# A Nanobody on a DUF2283 Domain: A Study in Interface Chemistry

The target is a DUF2283 domain-containing protein from Actinomycetota.

Target sequence: MPDDYEIAVDFMDMTNDRHLWARAADARPGLELSIGRHVVVGDEDADPKVARIVAIDADGNVELEVLPGSVESHSDLLAPA

Starting nanobody, the binder, numbered sequentially along the chain: QVQLQESGGGLVQAGGSLRLSCAASGSSISNKNVGWYRQAPGKEREFVAGIYSGGDTNYADSVKGRFTISRDNAKNTVYLQMNSLKPEDTAVYYCAVIVLRYDSSLLRYVRDYSYWGQGTQVTVSS

Folding the sequences together gives this model.
């Protein structure tokens, strides 16, 4: 997993309302996941994005809402709560 | 079923511009995720640009600022405007359309099908 993002996603799977599901295995090992937390998500060579965790299922898979704009434009959201 | 035809490729000098088209038939792509990918000889296919069903876009770092993806829903076509072309941009360019389906068992959207065009050659001479 590149150092540029915390959860690997495929942005081509993003829904019309900007949601993605990611598997627990696609998250950086040891990353704590909680609903409401903002994380950096990425797709190989594409620019990473900020996403908010909106759901976590029983297997630890996460539903993400991908924010428009650059990671830099949302840097204040990535600080620990 | 969706059929995709890329066009607009060709030979161009470095610094020049090309506009690629991905024309879809058989079904509308207006609410679909569409991506441009490229493959140079001896290399793996790589992501270039994407336009998502909600209208957002994304670009590979190597083309950011030089390439622009856009969609014309009336023509059922997605475009890739390529400016400031470099020899490193030489490749076969493919468009792909991703169709999502709601899976009632998983209660989420999943990828249903991926459709690919045949590709169009872009050659950038120094």
């Amino acid at each position: 997993m590149p150092d540029d993002y915390e959860i690997a996603v495929d942005f081509m799977d993003m829904t019309n309302d900007r949601h993605l599901w990611a598997r627990a295995a696609d998250a950086r090992p040891g990353l704590e996941l909680s609903i409401g937390r903002h994380v950096v998500v990425g797709d190989e060579d594409a620019d990473p994005k900020v996403a908010r965790i909106v759901a976590i299922d029983a297997d630890g898979n996460v539903e993400l809402e991908v924010l428009p704009g650059s990671v830099e434009s949302h840097s204040d959201l990535l600080a620990p709560a | 079923q969706v059929q995709l035809q890329e066009s607009g490729g060709g030979l161009v000098q470095a610094g020049g511009s090309l506009r690629l088209s991905c024309a879809a038939s058989g079904s509308s792509i207006s609410n679909k995720n569409v991506g441009w990918y490229r493959q140079a000889p001896g290399k793996e296919r790589e992501f270039v640009a994407g336009i998502y069903s909600g209208g957002d876009t994304n670009y590979a770092d190597s083309v950011k600022g030089r390439f622009t993806i856009s969609r014309d829903n009336a023509k059922n076509t997605v475009y890739l405007q390529m400016n400031s072309l470099k020899p490193e941009d030489t490749a076969v360019y493919y468009c792909a359309v991703i169709v999502l389906r709601y899976d009632s068992s998983l209660l989420r959207y999943v990828r249903d099908y991926s459709y690919w065009g045949q590709g169009t050659q872009v050659t950038v001479s120094s």

Every structure here, and every statement about binding, is computed from a modelled interface; nothing has been measured.

## Three loops around M12

The first round makes two swaps in the starting design, Y52->K + L100->P, and is predicted to bind much worse. In the starting design, Y52 in CDR2 rests against the target's F11, M12 and M14, while L100 in CDR3 covers D13 and T15. The double variant has no reliably modelled pose, so its new contacts are unknown. A charged lysine is probably a poor replacement for an aromatic ring among such nonpolar neighbours, but the round cannot separate its effect from that of the proline. The starting design remains the running best.

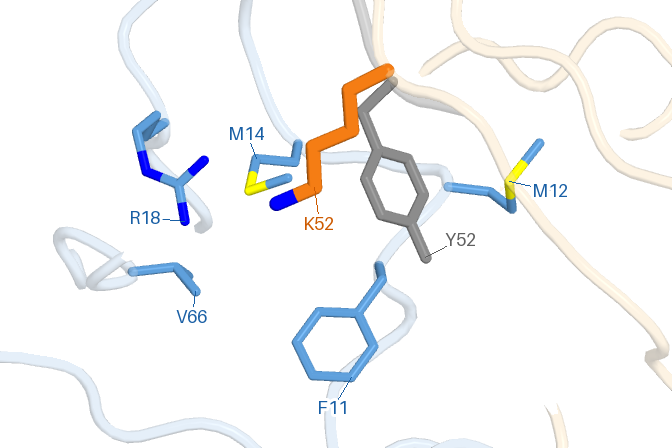
Y52->K, with the old side chain in gray, the new one in orange and target residues F11, M12, M14, R18 and V66 in blue, laid onto the earlier design's pose. Each close-up shows one of several predicted models, with close polar atoms joined by dashes; some don't hold up in repeat predictions, and the text doesn't count them.

The second round changes one CDR1 residue, G35->T. Predicted affinity decreases sharply, and the swap is dropped. G35 makes only marginal contact with the target's M12, and the model finds no dependable placement for the variant. Threonine is bulkier than glycine, so crowding is a plausible cause, though the contacts do not show it.

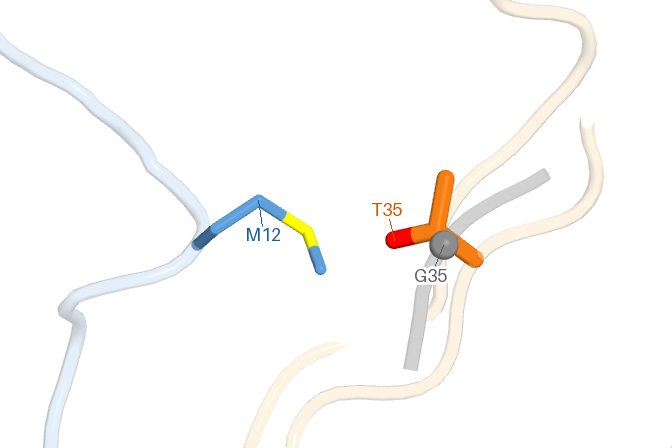
G35->T in CDR1, beside target residue M12.

Round three pairs G35->P + S53->Y and ranks lower than the running best, which stays as it was. P35 now packs against the target's M12. In CDR2, S53 had used its side chain to hydrogen-bond the backbone of N16; Y53 still touches N16 but loses that bond. Elsewhere, the backbone of T57 gains a hydrogen bond to K49, and N58 reaches A46. These gains evidently do not compensate, perhaps because the lost polar contact matters more, although either swap could be responsible.

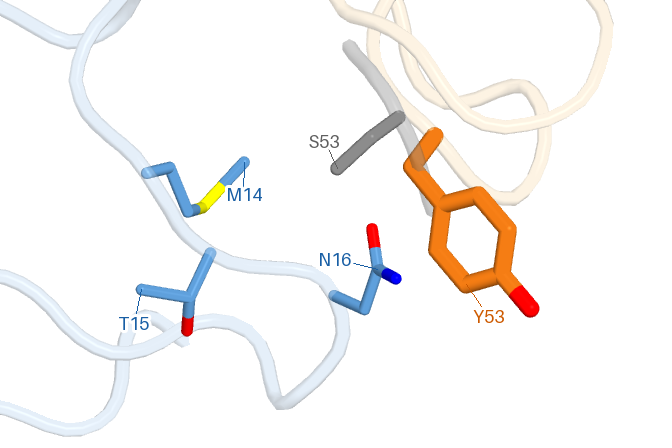
S53->Y in CDR2, with target residues M14, T15 and N16.

Round four joins CDR1 and CDR3 with N33->L + R108->Y, and is expected to reduce affinity severely. The side chain of N33 hydrogen-bonds the backbone of the target's M12 and M14, and R108 lies against W21 while forming a salt bridge with D57. Leucine cannot make the hydrogen bonds and tyrosine cannot supply the positive charge, which may explain the drop. With no trustworthy pose for the pair, the two losses cannot be weighed separately. Neither swap is kept.

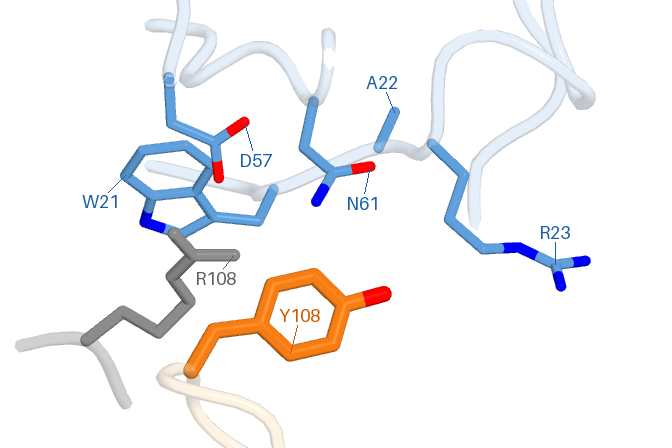
R108->Y in CDR3, with target residues W21, A22, R23, D57 and N61.

## The CDR2 tip and its neighbours

Round five makes a single small swap, G54->S, and it is predicted to bind better. G54 had only grazed the target's N16; S54 packs against it. A small polar side chain probably suits this polar neighbour, adding contact where glycine has no side chain to offer. S54 is carried forward in the new running best.

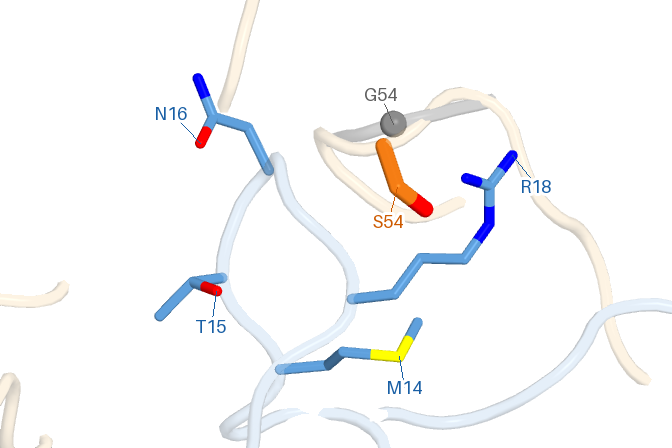
G54->S in CDR2, with target residues M14, T15, N16 and R18.

Round six returns to the aromatic position with Y52->I, and the swap is predicted to be deleterious. I52 keeps its contact with the target's M12 and M14 but gives up F11. The surroundings shift too: F47 meets M12 and the backbone of S54 hydrogen-bonds N16, while N33 loses its packing on M12 and S53 loses both its hydrogen bond and its packing at N16. Isoleucine is nonpolar but lacks an aromatic ring, so it may fill this site less completely. Y52 stays.

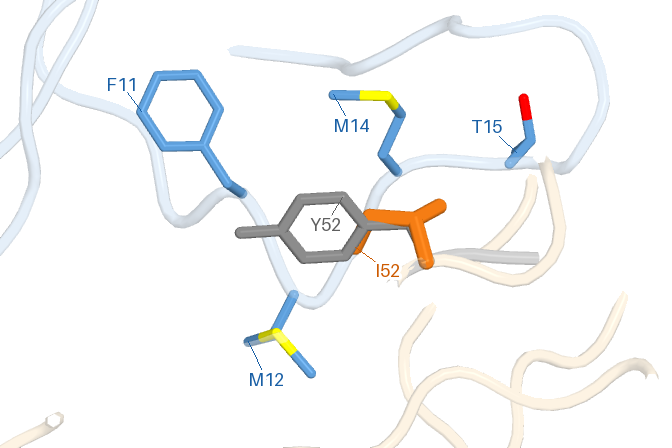
Y52->I in CDR2, with target residues F11, M12, M14 and T15.

Round seven enlarges two neighbouring residues, S53->Y + S54->M, and ranks lower. Y53 packs on the target's N16 without the hydrogen bond that S53 makes, and M54 has only slight contact with N16 and R18. D56 also loses its packing against R18. Larger side chains appear to bring no better contact here, perhaps because they trade polar fit for bulk. The running best keeps both serines.

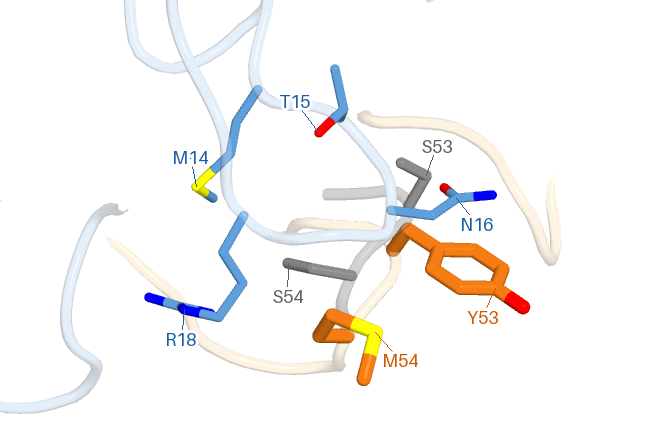
S53->Y + S54->M in CDR2, with target residues M14, T15, N16 and R18.

## From CDR2 to the acidic loop, and back to CDR1

Round eight tests N58->V, and predicted affinity falls steeply. N58 packs on the target's D47 and hydrogen-bonds its backbone through the side chain. Valine is close in size but nonpolar, so the likeliest loss is that hydrogen bond. No firm pose emerges to show what replaces it, and N58 is retained.

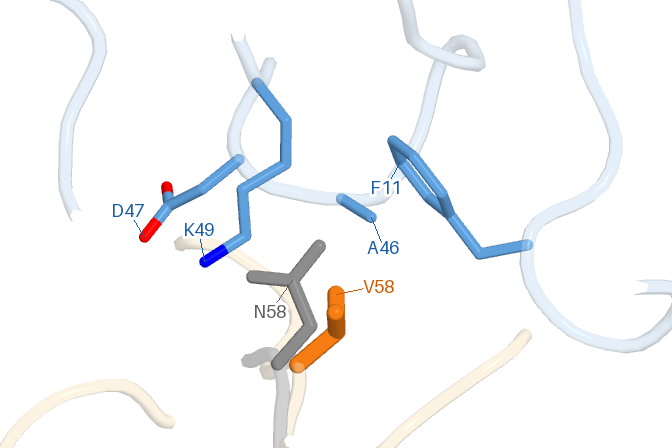
N58->V in CDR2, with target residues F11, A46, D47 and K49.

Round nine changes N33->I, this time with nothing else altered. The variant is predicted to bind far worse than the running best, which is unchanged. N33 normally packs on the target's M12 and hydrogen-bonds the backbone of M12 and M14. Isoleucine offers a greasy surface but no hydrogen bonds, a probable reason for the collapse, even though the pose itself is too uncertain to read.

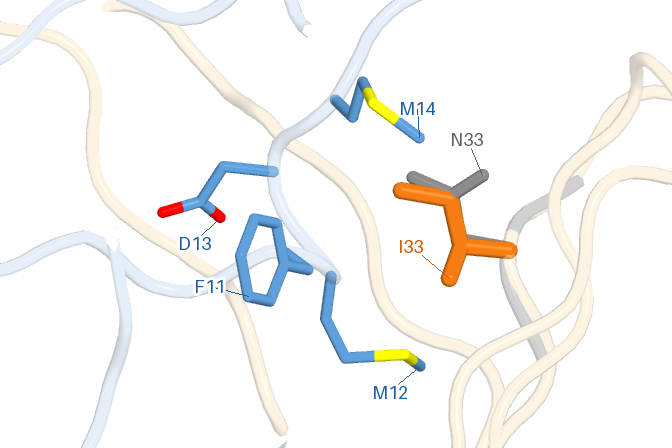
N33->I in CDR1, with target residues F11, M12, D13 and M14, laid onto the earlier design's pose.

Round ten combines S53->R + S54->G and is expected to reduce affinity by a wide margin. It removes the hydrogen-bonding serine at 53 and the serine that packs on the target's N16 at 54. Arginine is long and positively charged, and the target's own R18 lies nearby, so repulsion may contribute. Without a confident model, the damage cannot be divided between the swaps, and both are discarded.

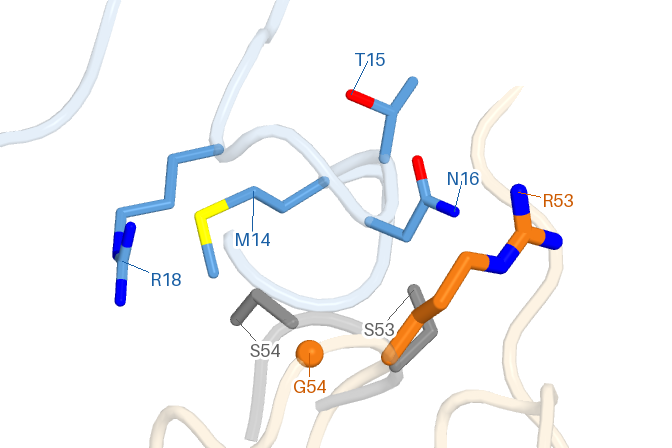
S53->R + S54->G in CDR2, with target residues M14, T15, N16 and R18, laid onto the earlier design's pose.

Round eleven lengthens an acid, D56->E, and is predicted to bind worse. D56 packs on the target's R18 and forms a salt bridge with it. E56 carries the same charge, yet in the model it leaves R18 and rests against P68. The extra length seems to cost the charge pairing, which suggests that size matters here as well as sign. D56 remains in place.

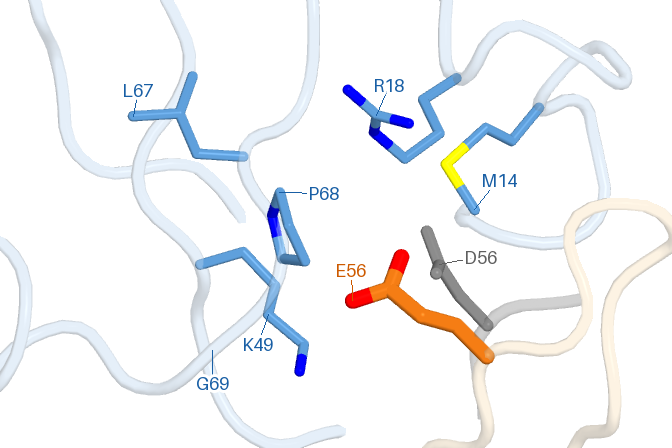
D56->E in CDR2, with target residues M14, R18, K49, L67, P68 and G69.

Round twelve is the mildest change yet at the aromatic site, Y52->F, which removes only a hydroxyl group. Even so, predicted affinity decreases greatly, and Y52 is kept. The listed contacts of Y52, with the target's F11, M12 and M14, are all packing, which phenylalanine might be expected to preserve. The contacts therefore do not explain the result, and the variant's pose is too unsure to help.

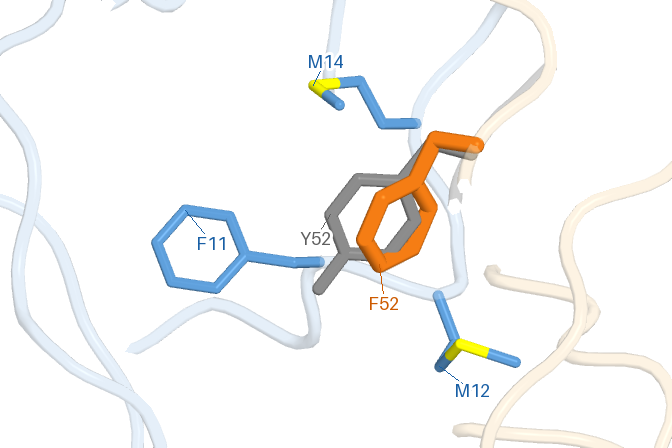
Y52->F in CDR2, with target residues F11, M12 and M14, laid onto the earlier design's pose.

## Charge across CDR2 and CDR3

Round thirteen weakens two charged positions with D56->A + R111->H and is predicted to be strongly deleterious. D56 pairs with the target's R18; R111 in CDR3 pairs with D10 and D13. Alanine has no charge, and histidine is usually mostly neutral near physiological pH, so weakened salt bridges are a reasonable explanation. The share of each swap is unknown, and no secure pose is available. The running best does not change.

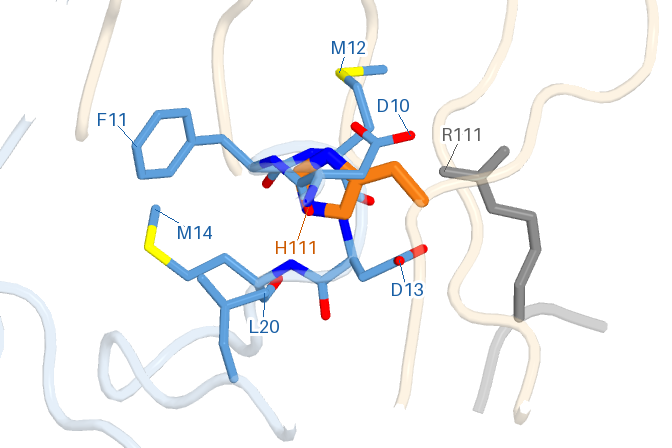
R111->H in CDR3, with target residues D10, F11, M12, D13, M14 and L20, laid onto the earlier design's pose.

Round fourteen makes two CDR3 swaps, I98->R + Y109->H, and ranks higher than the running best. I98 had packed on the target's M12; R98 keeps that contact and adds salt bridges with D10 and D13. H109 still packs on T15, as Y109 did. D61 and the target's D45 gain a hydrogen bond between their backbones, while F47 loses its packing on D45. The new positive charge beside two acids is the likeliest source of the gain, but the swaps were never separated. Both are carried forward.

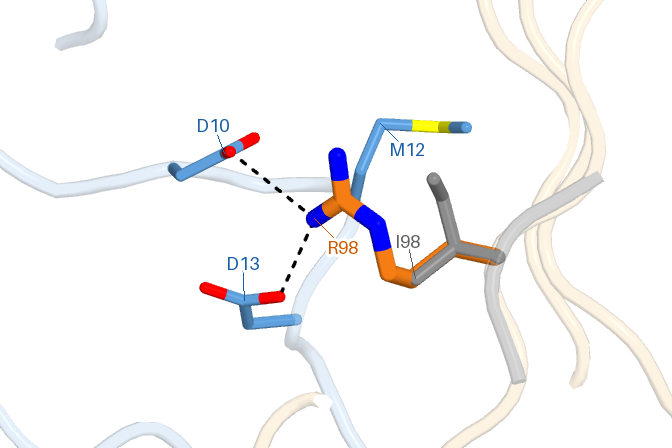
I98->R in CDR3, with target residues D10, M12 and D13.

## CDR2 revisited

Round fifteen makes S54->G in the new background, and the swap is predicted to bind worse. S54 packs on the target's N16; G54 makes only fleeting contact with it. This is the reverse of the earlier glycine-to-serine swap, and the modelled contact changes in the matching way, consistent with a small but useful role for the serine side chain. S54 stays.

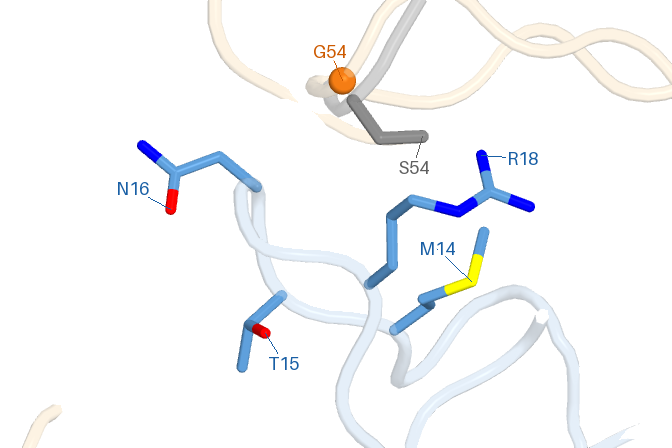
S54->G in CDR2, with target residues M14, T15, N16 and R18.

Round sixteen pairs V34->F + N58->D, and a large loss of affinity is predicted. F34 touches the target's M12 as lightly as V34 did. D58 gains a salt bridge with K49 but loses N58's hydrogen bond to the backbone of D47. Nearby, Y59 and D61 lose their backbone hydrogen bonds to D47 and D45, and K64 no longer packs on D47. Small packing gains by F47, D56 and R111 do not offset this. Placing another acid near D47 may be unfavourable, though V34->F cannot be cleared of blame. Neither swap is accepted.

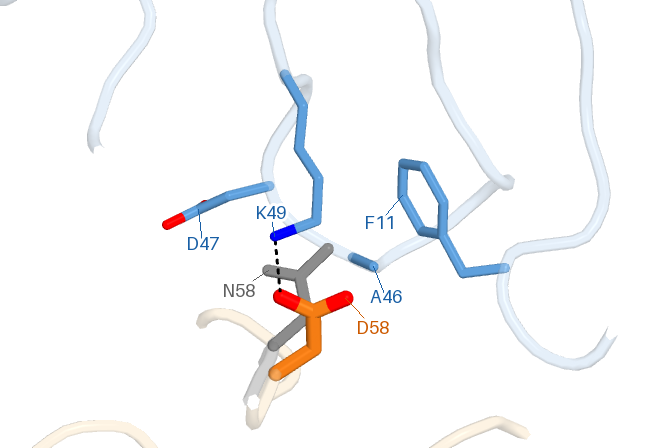
N58->D in CDR2, with target residues F11, A46, D47 and K49.

The overall best is therefore the round-fourteen design, carrying G54->S, I98->R and Y109->H. It is predicted to bind far better than the starting design, with moderate confidence in its modelled interface.

Final nanobody: QVQLQESGGGLVQAGGSLRLSCAASGSSISNKNVGWYRQAPGKEREFVAGIYSSGDTNYADSVKGRFTISRDNAKNTVYLQMNSLKPEDTAVYYCAVRVLRYDSSLLRHVRDYSYWGQGTQVTVSS

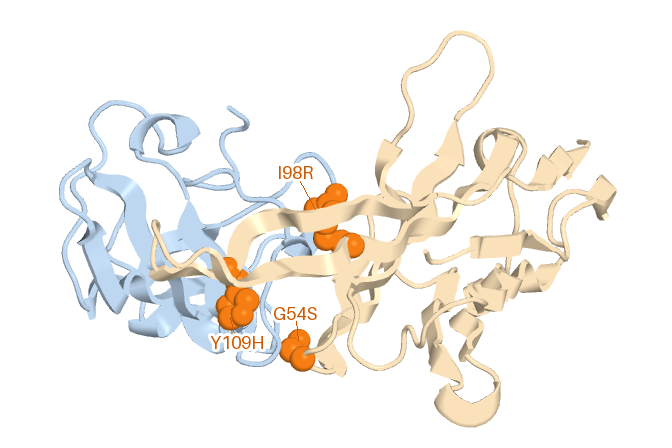
The whole final complex, with the target in pale blue, the binder in pale orange, and the side chains that differ from the start as orange spheres.

## What this target wants from a binder

The predictions favor a binder that matches the target's charges and satisfies its exposed backbone. Around D10 and D13, positive side chains look right: R111 is there from the start, and R98 arrives with the predicted gain, though alongside H109. R108 plausibly does similar work at D57, but its only test also altered N33.

At the backbone of M12 and M14, and again at D47, the predictions favor asparagine. N33->I and N58->V, each tested alone, are both heavily penalised, so nonpolar replacements of similar size are best avoided. An acid at 58 also fares badly, though only in company with V34->F.

Y52 should stay tyrosine beside F11, M12 and M14: isoleucine and phenylalanine each lower predicted affinity, the latter for reasons the contacts leave open. Near N16, small polar side chains are favored. Serine beats glycine at 54 in two backgrounds, while every larger residue tried at 53 or 54 came in a losing pair. At R18, aspartate is preferred to the longer glutamate. G35 is best left alone, since threonine there is costly even without a partner swap.